A nanobody against the helical face of an LprI-like domain

A tyrosine, with its broad ring and polar tip, was the landmark of this site, lying near a helix studded with acidic side chains. The target was an LprI-like N-terminal domain-containing protein from Bacillota, possibly just one domain of it, and the binder was a nanobody. All structures and changes in binding described here were computed, and none was measured.

Target sequence: MKIAASKSYELWDAELNKIYGVLKQNLSKNEMEALKQKQRQWINYRDSQAEEAFNSVGRGTMGPLLEMETKASLTKDRCYELVDLYMK

Starting nanobody: DVQLVESGGGLVQPGGSLRLSCAASGRTFSNYYMGWFRQAPGKEREFVVAIRPDGTTLDAVSLEGRFTISRDNAKNTVYLQINSLRPEDTAVYYCASRLRFSRGGGFREKNFDYWGQGTLVTVSS

A model of the two together, with the target as the first chain:
């Protein structure tokens, strides 16, 4: 399960990087600076939520699994968010 | 289960401002994405703005920053401040929520599990 979650995170992270690259080419300088700030805020949110998921259980393999599943789910969400907000 | 009740709609003149409220009851509010959608006459419901559990926000770029969402976790309430109102902002405004680990990504209508009944905002021309 952790291997599947890690692969899912990697796939969505790659997709997020593709989307971000397209926006970097298409947005104005001011829009891109605002997006960079929102992206930093989102990264902090993602990592904070993943850490919370890790700490929500005691020991064994559940902590790392929940952490990775959380990162994958939030990264998938961010891909959809960017498309909806910027790419009609 | 979460129950959402919007309030604060009404008649306002162009250029005015309005603040909508969405009271949430039931389960813990703090783990939910909260958002606002709107539906103008004859149109499909569209996304306006959302707020994550940590208070960071997602805004529709086409609305030019005129819509500001905030949340008060102590009151289980979400607010929508609408500034510089235009006649095209006339719509029924809906509060919606979903868990951060929803079945679908993003803020598409189908990804939100709980909806209020809506509050009408009319911008007179």
């Amino acid at each position: 399960m952790k291997i599947a979650a890690s692969k899912s995170y990697e796939l969505w992270d790659a997709e997020l990087n593709k989307i971000y690259g397209v926006l970097k080419q298409n947005l104005s300088k001011n829009e891109m600076e605002a997006l960079k700030q929102k992206q930093r805020q989102w990264i902090n949110y993602r990592d904070s939520q993943a850490e919370e998921a890790f700490n929500s259980v005691g020991r064994g393999t559940m902590g790392p699994l929940l952490e990775m599943e959380t990162k994958a789910s939030l990264t998938k969400d961010r891909c959809y968010e960017l498309v909806d907000l910027y790419m009609k | 289960d979460v129950q959402l009740v919007e309030s604060g709609g009404g008649l306002v003149q162009p250029g005015g401002s309005l603040r909508l409220s969405c009271a949430a009851s039931g389960r813990t509010f703090s783990n939910y994405y909260m958002g606002w959608f709107r539906q103008a006459p004859g149109k499909e419901r569209e996304f306006v703005v959302a707020i994550r559990p940590d208070g960071t926000t997602l805004d529709a770029v086409s609305l030019e920053g005129r819509f500001t969402i905030s949340r008060d976790n102590a009151k289980n309430t979400v607010y929508l401040q609408i500034n510089s109102l235009r006649p095209e902002d006339t719509a029924v405004y809906y509060c919606a929520s979903r868990l951060r680990f929803s079945r679908g990504g993003g803020f598409r209508e189908k990804n939100f599990d709980y909806w209020g009944q809506g509050t009408l905002v009319t911008v007179s021309s």

Residues are numbered sequentially along each chain, without an antibody scheme. At the outset, the binder's CDR2 lay against the target's tyrosine, Y45, while its CDR3 reached the acidic D77, E81 and D84. Each design was made by editing the best binder so far, called the template, and was compared with it.

Design 1. Y33R in CDR1 was paired with D54Y in CDR2. Y33 had grazed the target's Y45, L74, D77 and E81, and D54 had rested on its Y45. Carrying both edits, the binder was predicted to be far weaker than the template. No reliable bound structure emerged. Both new side chains were long or bulky and may have crowded the space around Y45, though neither could be blamed alone.

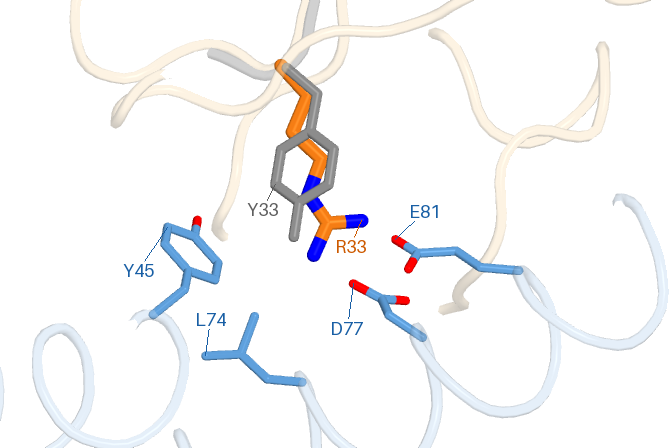
Y33R overlaid on the template's pose, with the old side chain gray, the new one orange and the target's Y45, L74, D77 and E81 blue. The close-ups each come from a single predicted structure, whose polar contacts are dashed; a bond that most other predictions lack is treated as absent in the text.

Design 2. L58Y replaced a CDR2 leucine that had packed against the target's E81 and L85. The predicted affinity of the variant came out behind the template's, and its placement on the target was uncertain. A rigid ring with a hydroxyl may have fitted poorly where a compact aliphatic side chain had sat.

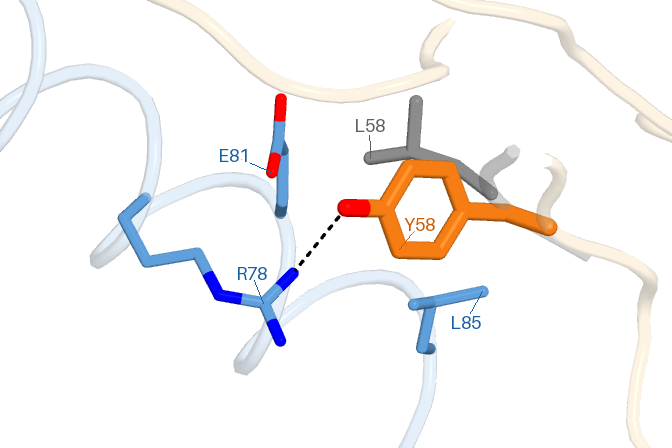
L58Y with the target's R78, E81 and L85.

Design 3. D54N in CDR2 came with R103L in CDR3. D54 had leaned on the target's Y45, and R103 had brushed its K76. With these edits, affinity was expected to fall steeply. The complex could not be modelled with confidence. Each edit removed a charge, and although both designs that altered D54 had now fared badly, each had a second edit that might have been responsible.

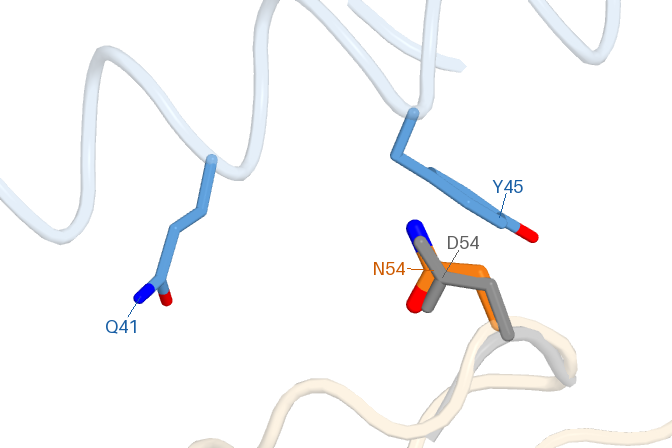
D54N overlaid on the template's pose, with the target's Q41 and Y45.

Design 4. R52S in CDR2 was combined with F107L in CDR3. R52 had packed on the target's W42 and Y45 and formed a salt bridge with E81, despite the like charge of R78 nearby. F107 had covered the target's E81, D84 and L85. The binder carrying this pair was predicted to be much weaker, and it found no convincing pose. Serine could supply neither the reach nor the charge of arginine, which made R52S a plausible cause, though it was not tested separately.

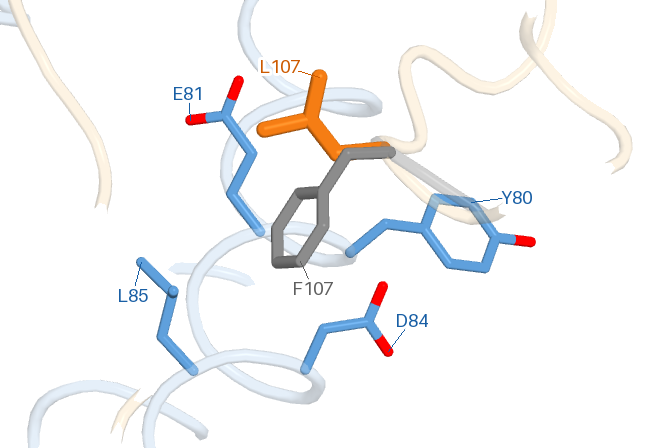
F107L overlaid on the template's pose, with the target's Y80, E81, D84 and L85.

Design 5. G105P changed a CDR3 glycine that had lightly touched the target's D77 and Y80. Set against the template, the variant came out far behind in computed affinity, with no dependable pose. Proline restricts the backbone far more than glycine does, and the loop as it then stood may have been unable to accommodate it.

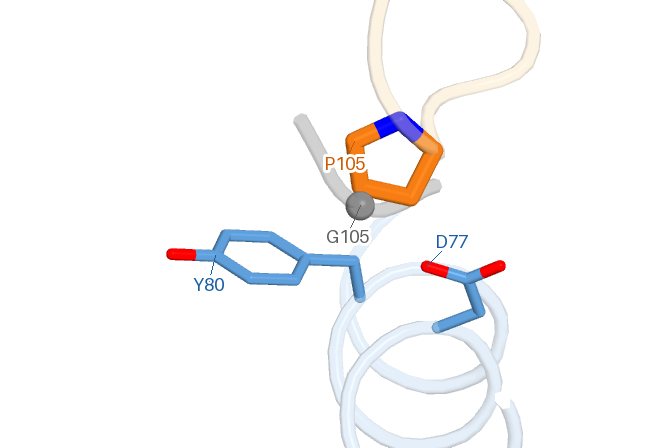
G105P with the target's D77 and Y80.

Design 6. Y33L in CDR1 was joined by L99S in CDR3. Y33 had only skimmed the target's Y45, L74, D77 and E81, and L99 had made no lasting contact. With these edits, predicted affinity increased, and the design became the template. Neither new residue touched the target steadily. The backbone of the binder's G105 gained a hydrogen bond to the target's D77, but the binder's R98 lost its salt bridge there, and its L58 and R100 lost packing on the target's E81 and Q49, respectively. These exchanges did not readily explain the gain.

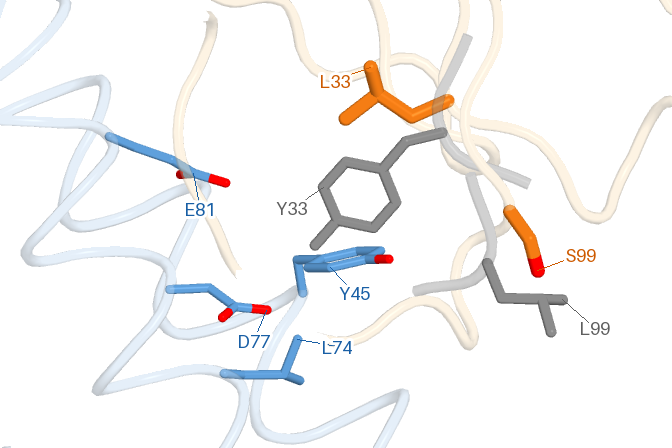
Y33L and L99S with the target's Y45, L74, D77 and E81.

Design 7. R108I replaced a CDR3 arginine that had packed on the target's D84 and K88, forming a salt bridge with the first while lying close to the positive charge of the second. Carrying isoleucine, the binder was predicted to be far weaker than the template, and no trustworthy complex was obtained. The lost ion pair with D84 probably outweighed any relief from repulsion by K88.

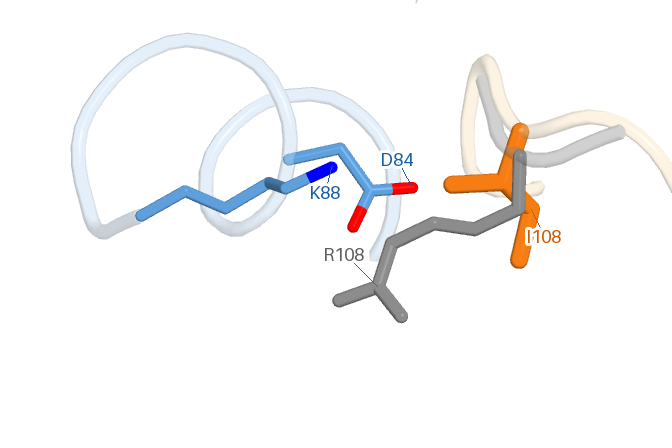
R108I overlaid on the template's pose, with the target's D84 and K88.

Design 8. G105P was paired with K110E, both in CDR3. The backbone of G105 now donated or accepted a hydrogen bond at the target's D77, while K110 had no regular partner on the target. The variant's modelled affinity came out well behind the template's, and its pose was unresolved. Proline may have disrupted that bond, and the charge reversal may have been unwelcome near an acidic surface, but the two effects could not be separated.

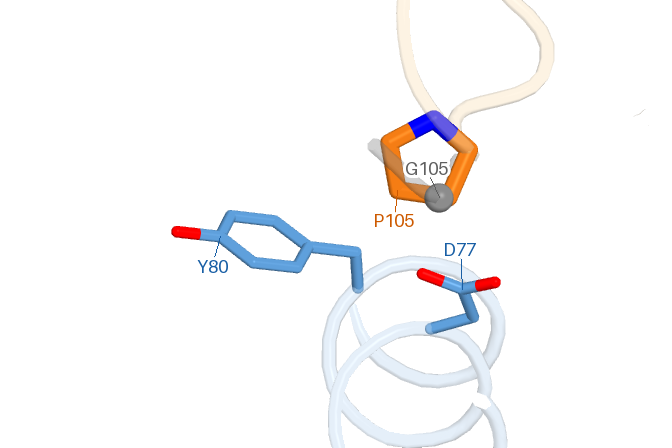
G105P with the target's D77 and Y80.

Design 9. R100Y and F107L were made together in CDR3. R100 had formed a hydrogen bond with the target's Q49 and a salt bridge with E52. F107 had packed on the target's E81, D84 and L85, with a backbone hydrogen bond to D84. Affinity was predicted to rise, and both edits passed into the template. Y100 merely grazed the target's Y45 and Q49, while L107 kept the backbone bond and the packing on E81 and L85. The binder's L58 regained the target's E81, and its D59 formed a salt bridge with the target's K38. The smaller leucine may have let the binder settle differently, though the credit belonged to the pair.

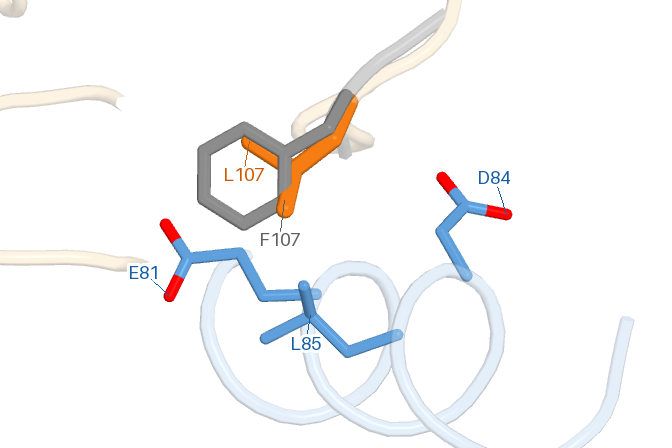
F107L with the target's E81, D84 and L85.

Design 10. G105P was made alone on the new template, where the glycine lay in slight contact with the target's D77, Y80 and E81. Carrying proline, the binder was predicted to be stronger, and it became the template. The ring packed against the target's K76, D77 and Y80. Around D77, the binder's R98 recovered its salt bridge, F101 gained packing and G106 added a backbone hydrogen bond. Given designs 5 and 8, proline apparently helped only once other edits had prepared the loop for it.

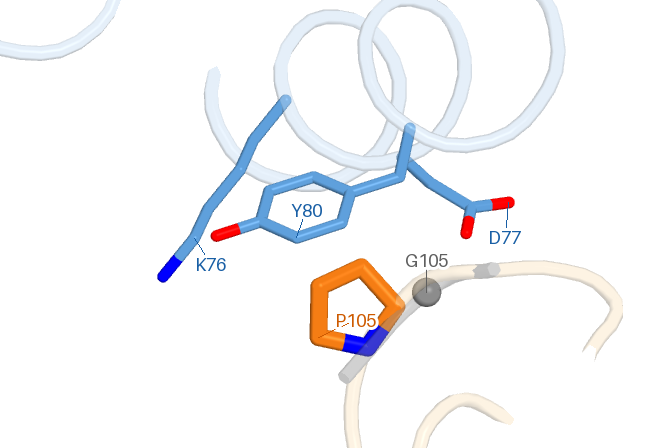
G105P with the target's K76, D77 and Y80.

Design 11. L33Y restored the CDR1 tyrosine, alongside E109D in CDR3. Neither outgoing residue had been in steady contact with the target. The variant's predicted affinity came out about even, and the template was kept. The binder's Y33 packed on the target's Y45 and its L58 on the target's L85, while D109 stayed clear. The added contacts brought no evident advantage.

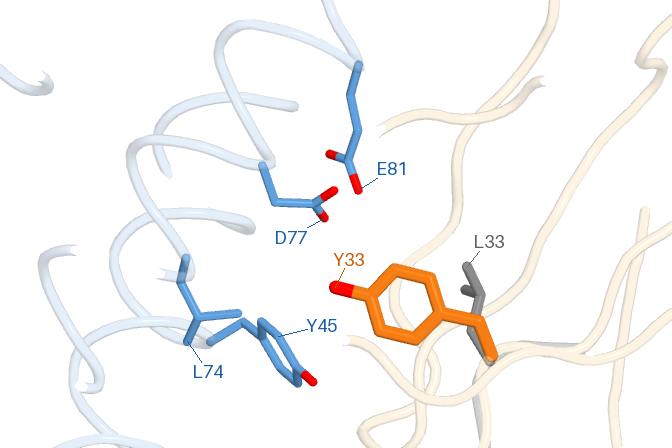
L33Y with the target's Y45, L74, D77 and E81.

Design 12. L33Y was next combined with F112Y in CDR3, again at positions with no persistent target contact. Affinity was expected to stay roughly where it was, so the template stood. Y33 grazed the target's Y45 and E81, Y112 remained out of contact, and the pose shifted. The binder's G104 and G106 gained backbone hydrogen bonds to the target's D77 and E81, respectively, and its V61 replaced F47 against the target's L85. The binder's R98 lost its bridge to D77, and F101 left the target's S73. Gains and losses may have cancelled.

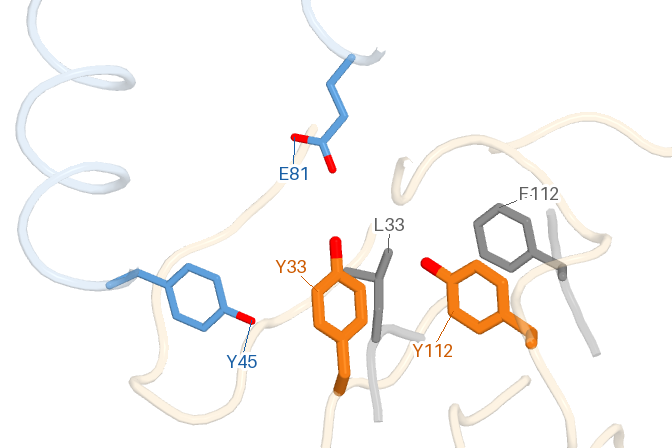
L33Y and F112Y with the target's Y45 and E81.

Design 13. L107F returned phenylalanine to CDR3, where leucine had packed on the target's E81 and L85 and bonded to D84 through its backbone. With this single edit, the binder was predicted to be far weaker and lacked a credible pose. Phenylalanine had been accommodated in earlier templates, so its bulk probably conflicted with the remodelled loop. This would also fit proline at 105 having helped only in the company of L107.

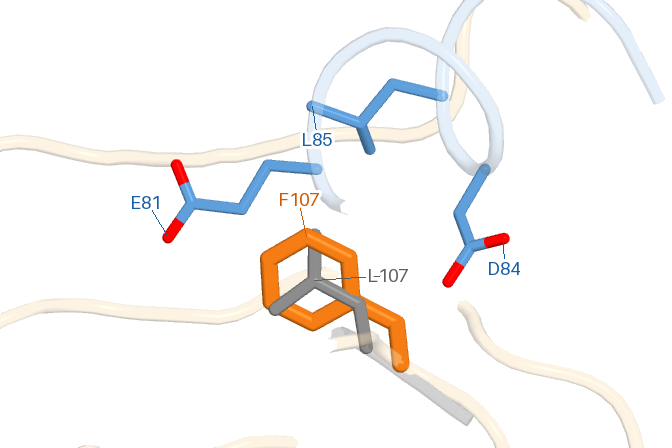
L107F overlaid with the target's E81, D84 and L85.

Design 14. K110E and F112Y altered two CDR3 residues that had not steadily engaged the target. The variant's computed affinity came out behind the template's. Neither new side chain made steady contact, yet the pose moved much as in design 12, with the same losses and the same new backbone bonds. The shared F112Y may have caused the shift, and the extra negative charge may have tipped the balance.

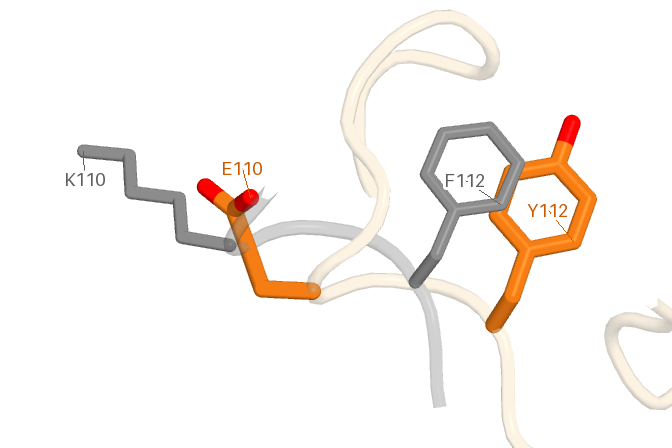
K110E and F112Y, with no target residue near enough to be drawn.

Design 15. Y100R and F101P changed neighbors in CDR3. Y100 had by now no consistent contact, whereas F101 had packed on the target's S73, L74 and D77. Predicted affinity stayed about the same, and neither edit was kept. R100 formed a hydrogen bond with the target's Q49 and packed on Q49 and L74, while P101 had no steady contact. The arginine may have compensated for the missing ring.

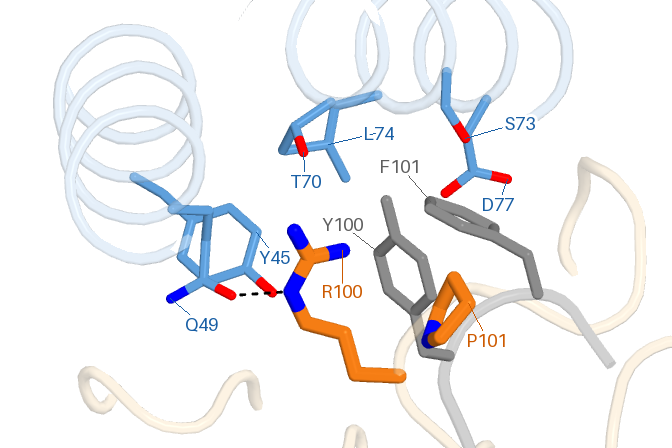
Y100R and F101P with the target's Y45, Q49, T70, S73, L74 and D77.

Design 16. F101Y added a hydroxyl to the CDR3 ring that lay on the target's S73, L74 and D77. Carrying it, the binder was predicted to be little different from the template, which was retained. Y101 only brushed the target's S73, while the binder's L58 picked up the target's L85. Together with design 15, this suggested that packing at position 101 was dispensable.

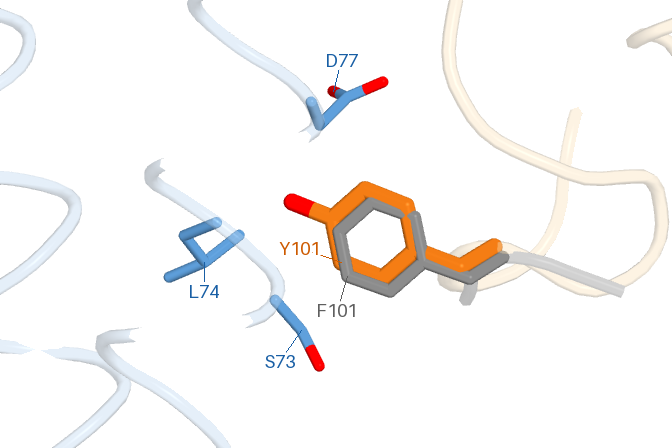
F101Y with the target's S73, L74 and D77.

Design 17. T56K in CDR2 accompanied R108D in CDR3. T56 had rested on the target's Q41, and R108 had packed and formed a salt bridge with its D84. The variant's predicted affinity came out far behind the template's, with no reliable pose. Aspartate would have turned attraction to D84 into repulsion, a reading consistent with design 7, although T56K may also have contributed.

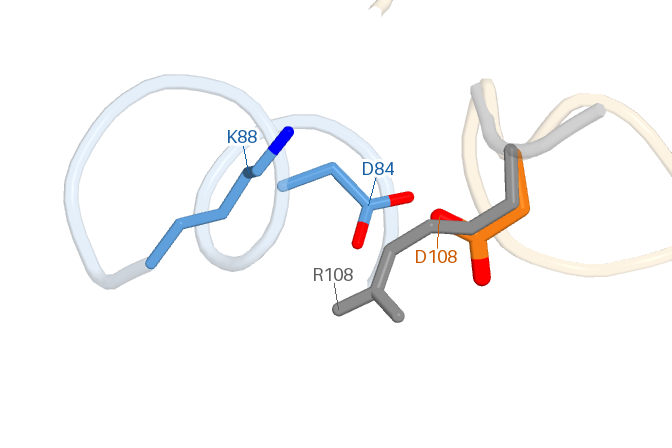
R108D overlaid on the template's pose, with the target's D84 and K88.

The best binder overall was design 10, which carried Y33L, L99S, R100Y, G105P and F107L. It was predicted to bind far better than the starting nanobody, and its interface was modelled with confidence.

Final nanobody: DVQLVESGGGLVQPGGSLRLSCAASGRTFSNYLMGWFRQAPGKEREFVVAIRPDGTTLDAVSLEGRFTISRDNAKNTVYLQINSLRPEDTAVYYCASRSYFSRGPGLREKNFDYWGQGTLVTVSS

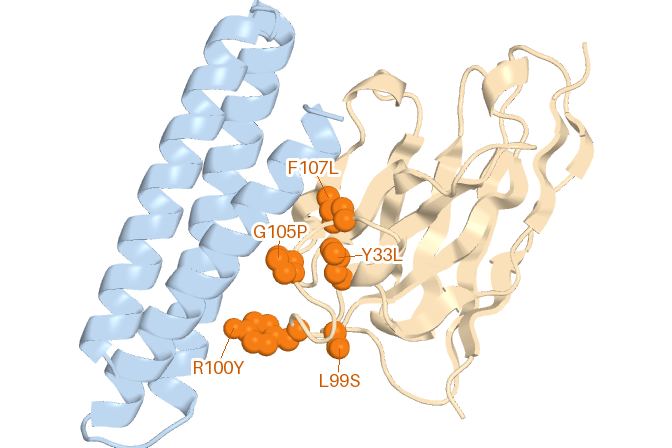
The final complex, with the target pale blue, the binder pale orange and the side chains that differ from the start as orange spheres.

The predictions favored a binder that met the target's acidic helix with positive charge and compact nonpolar side chains. The binder's R108 paired with the target's D84, R52 with E81 and R98 with D77, and the evidence was clearest for keeping R108. Leucine at binder position 107 suited the target's E81 and L85, and in that setting proline at 105 suited its K76, D77 and Y80. The binder's CDR2 completed the interface, with R52 and D54 on the target's Y45, L58 on E81, and T57 and D59 at K38. Binder positions 33, 100 and 101 allowed some variation. The predictions argued against removing the charge at 108, putting tyrosine at 58 or restoring phenylalanine at 107 in the final loop, and, less firmly, against altering R52 or D54 or placing an acid at 110.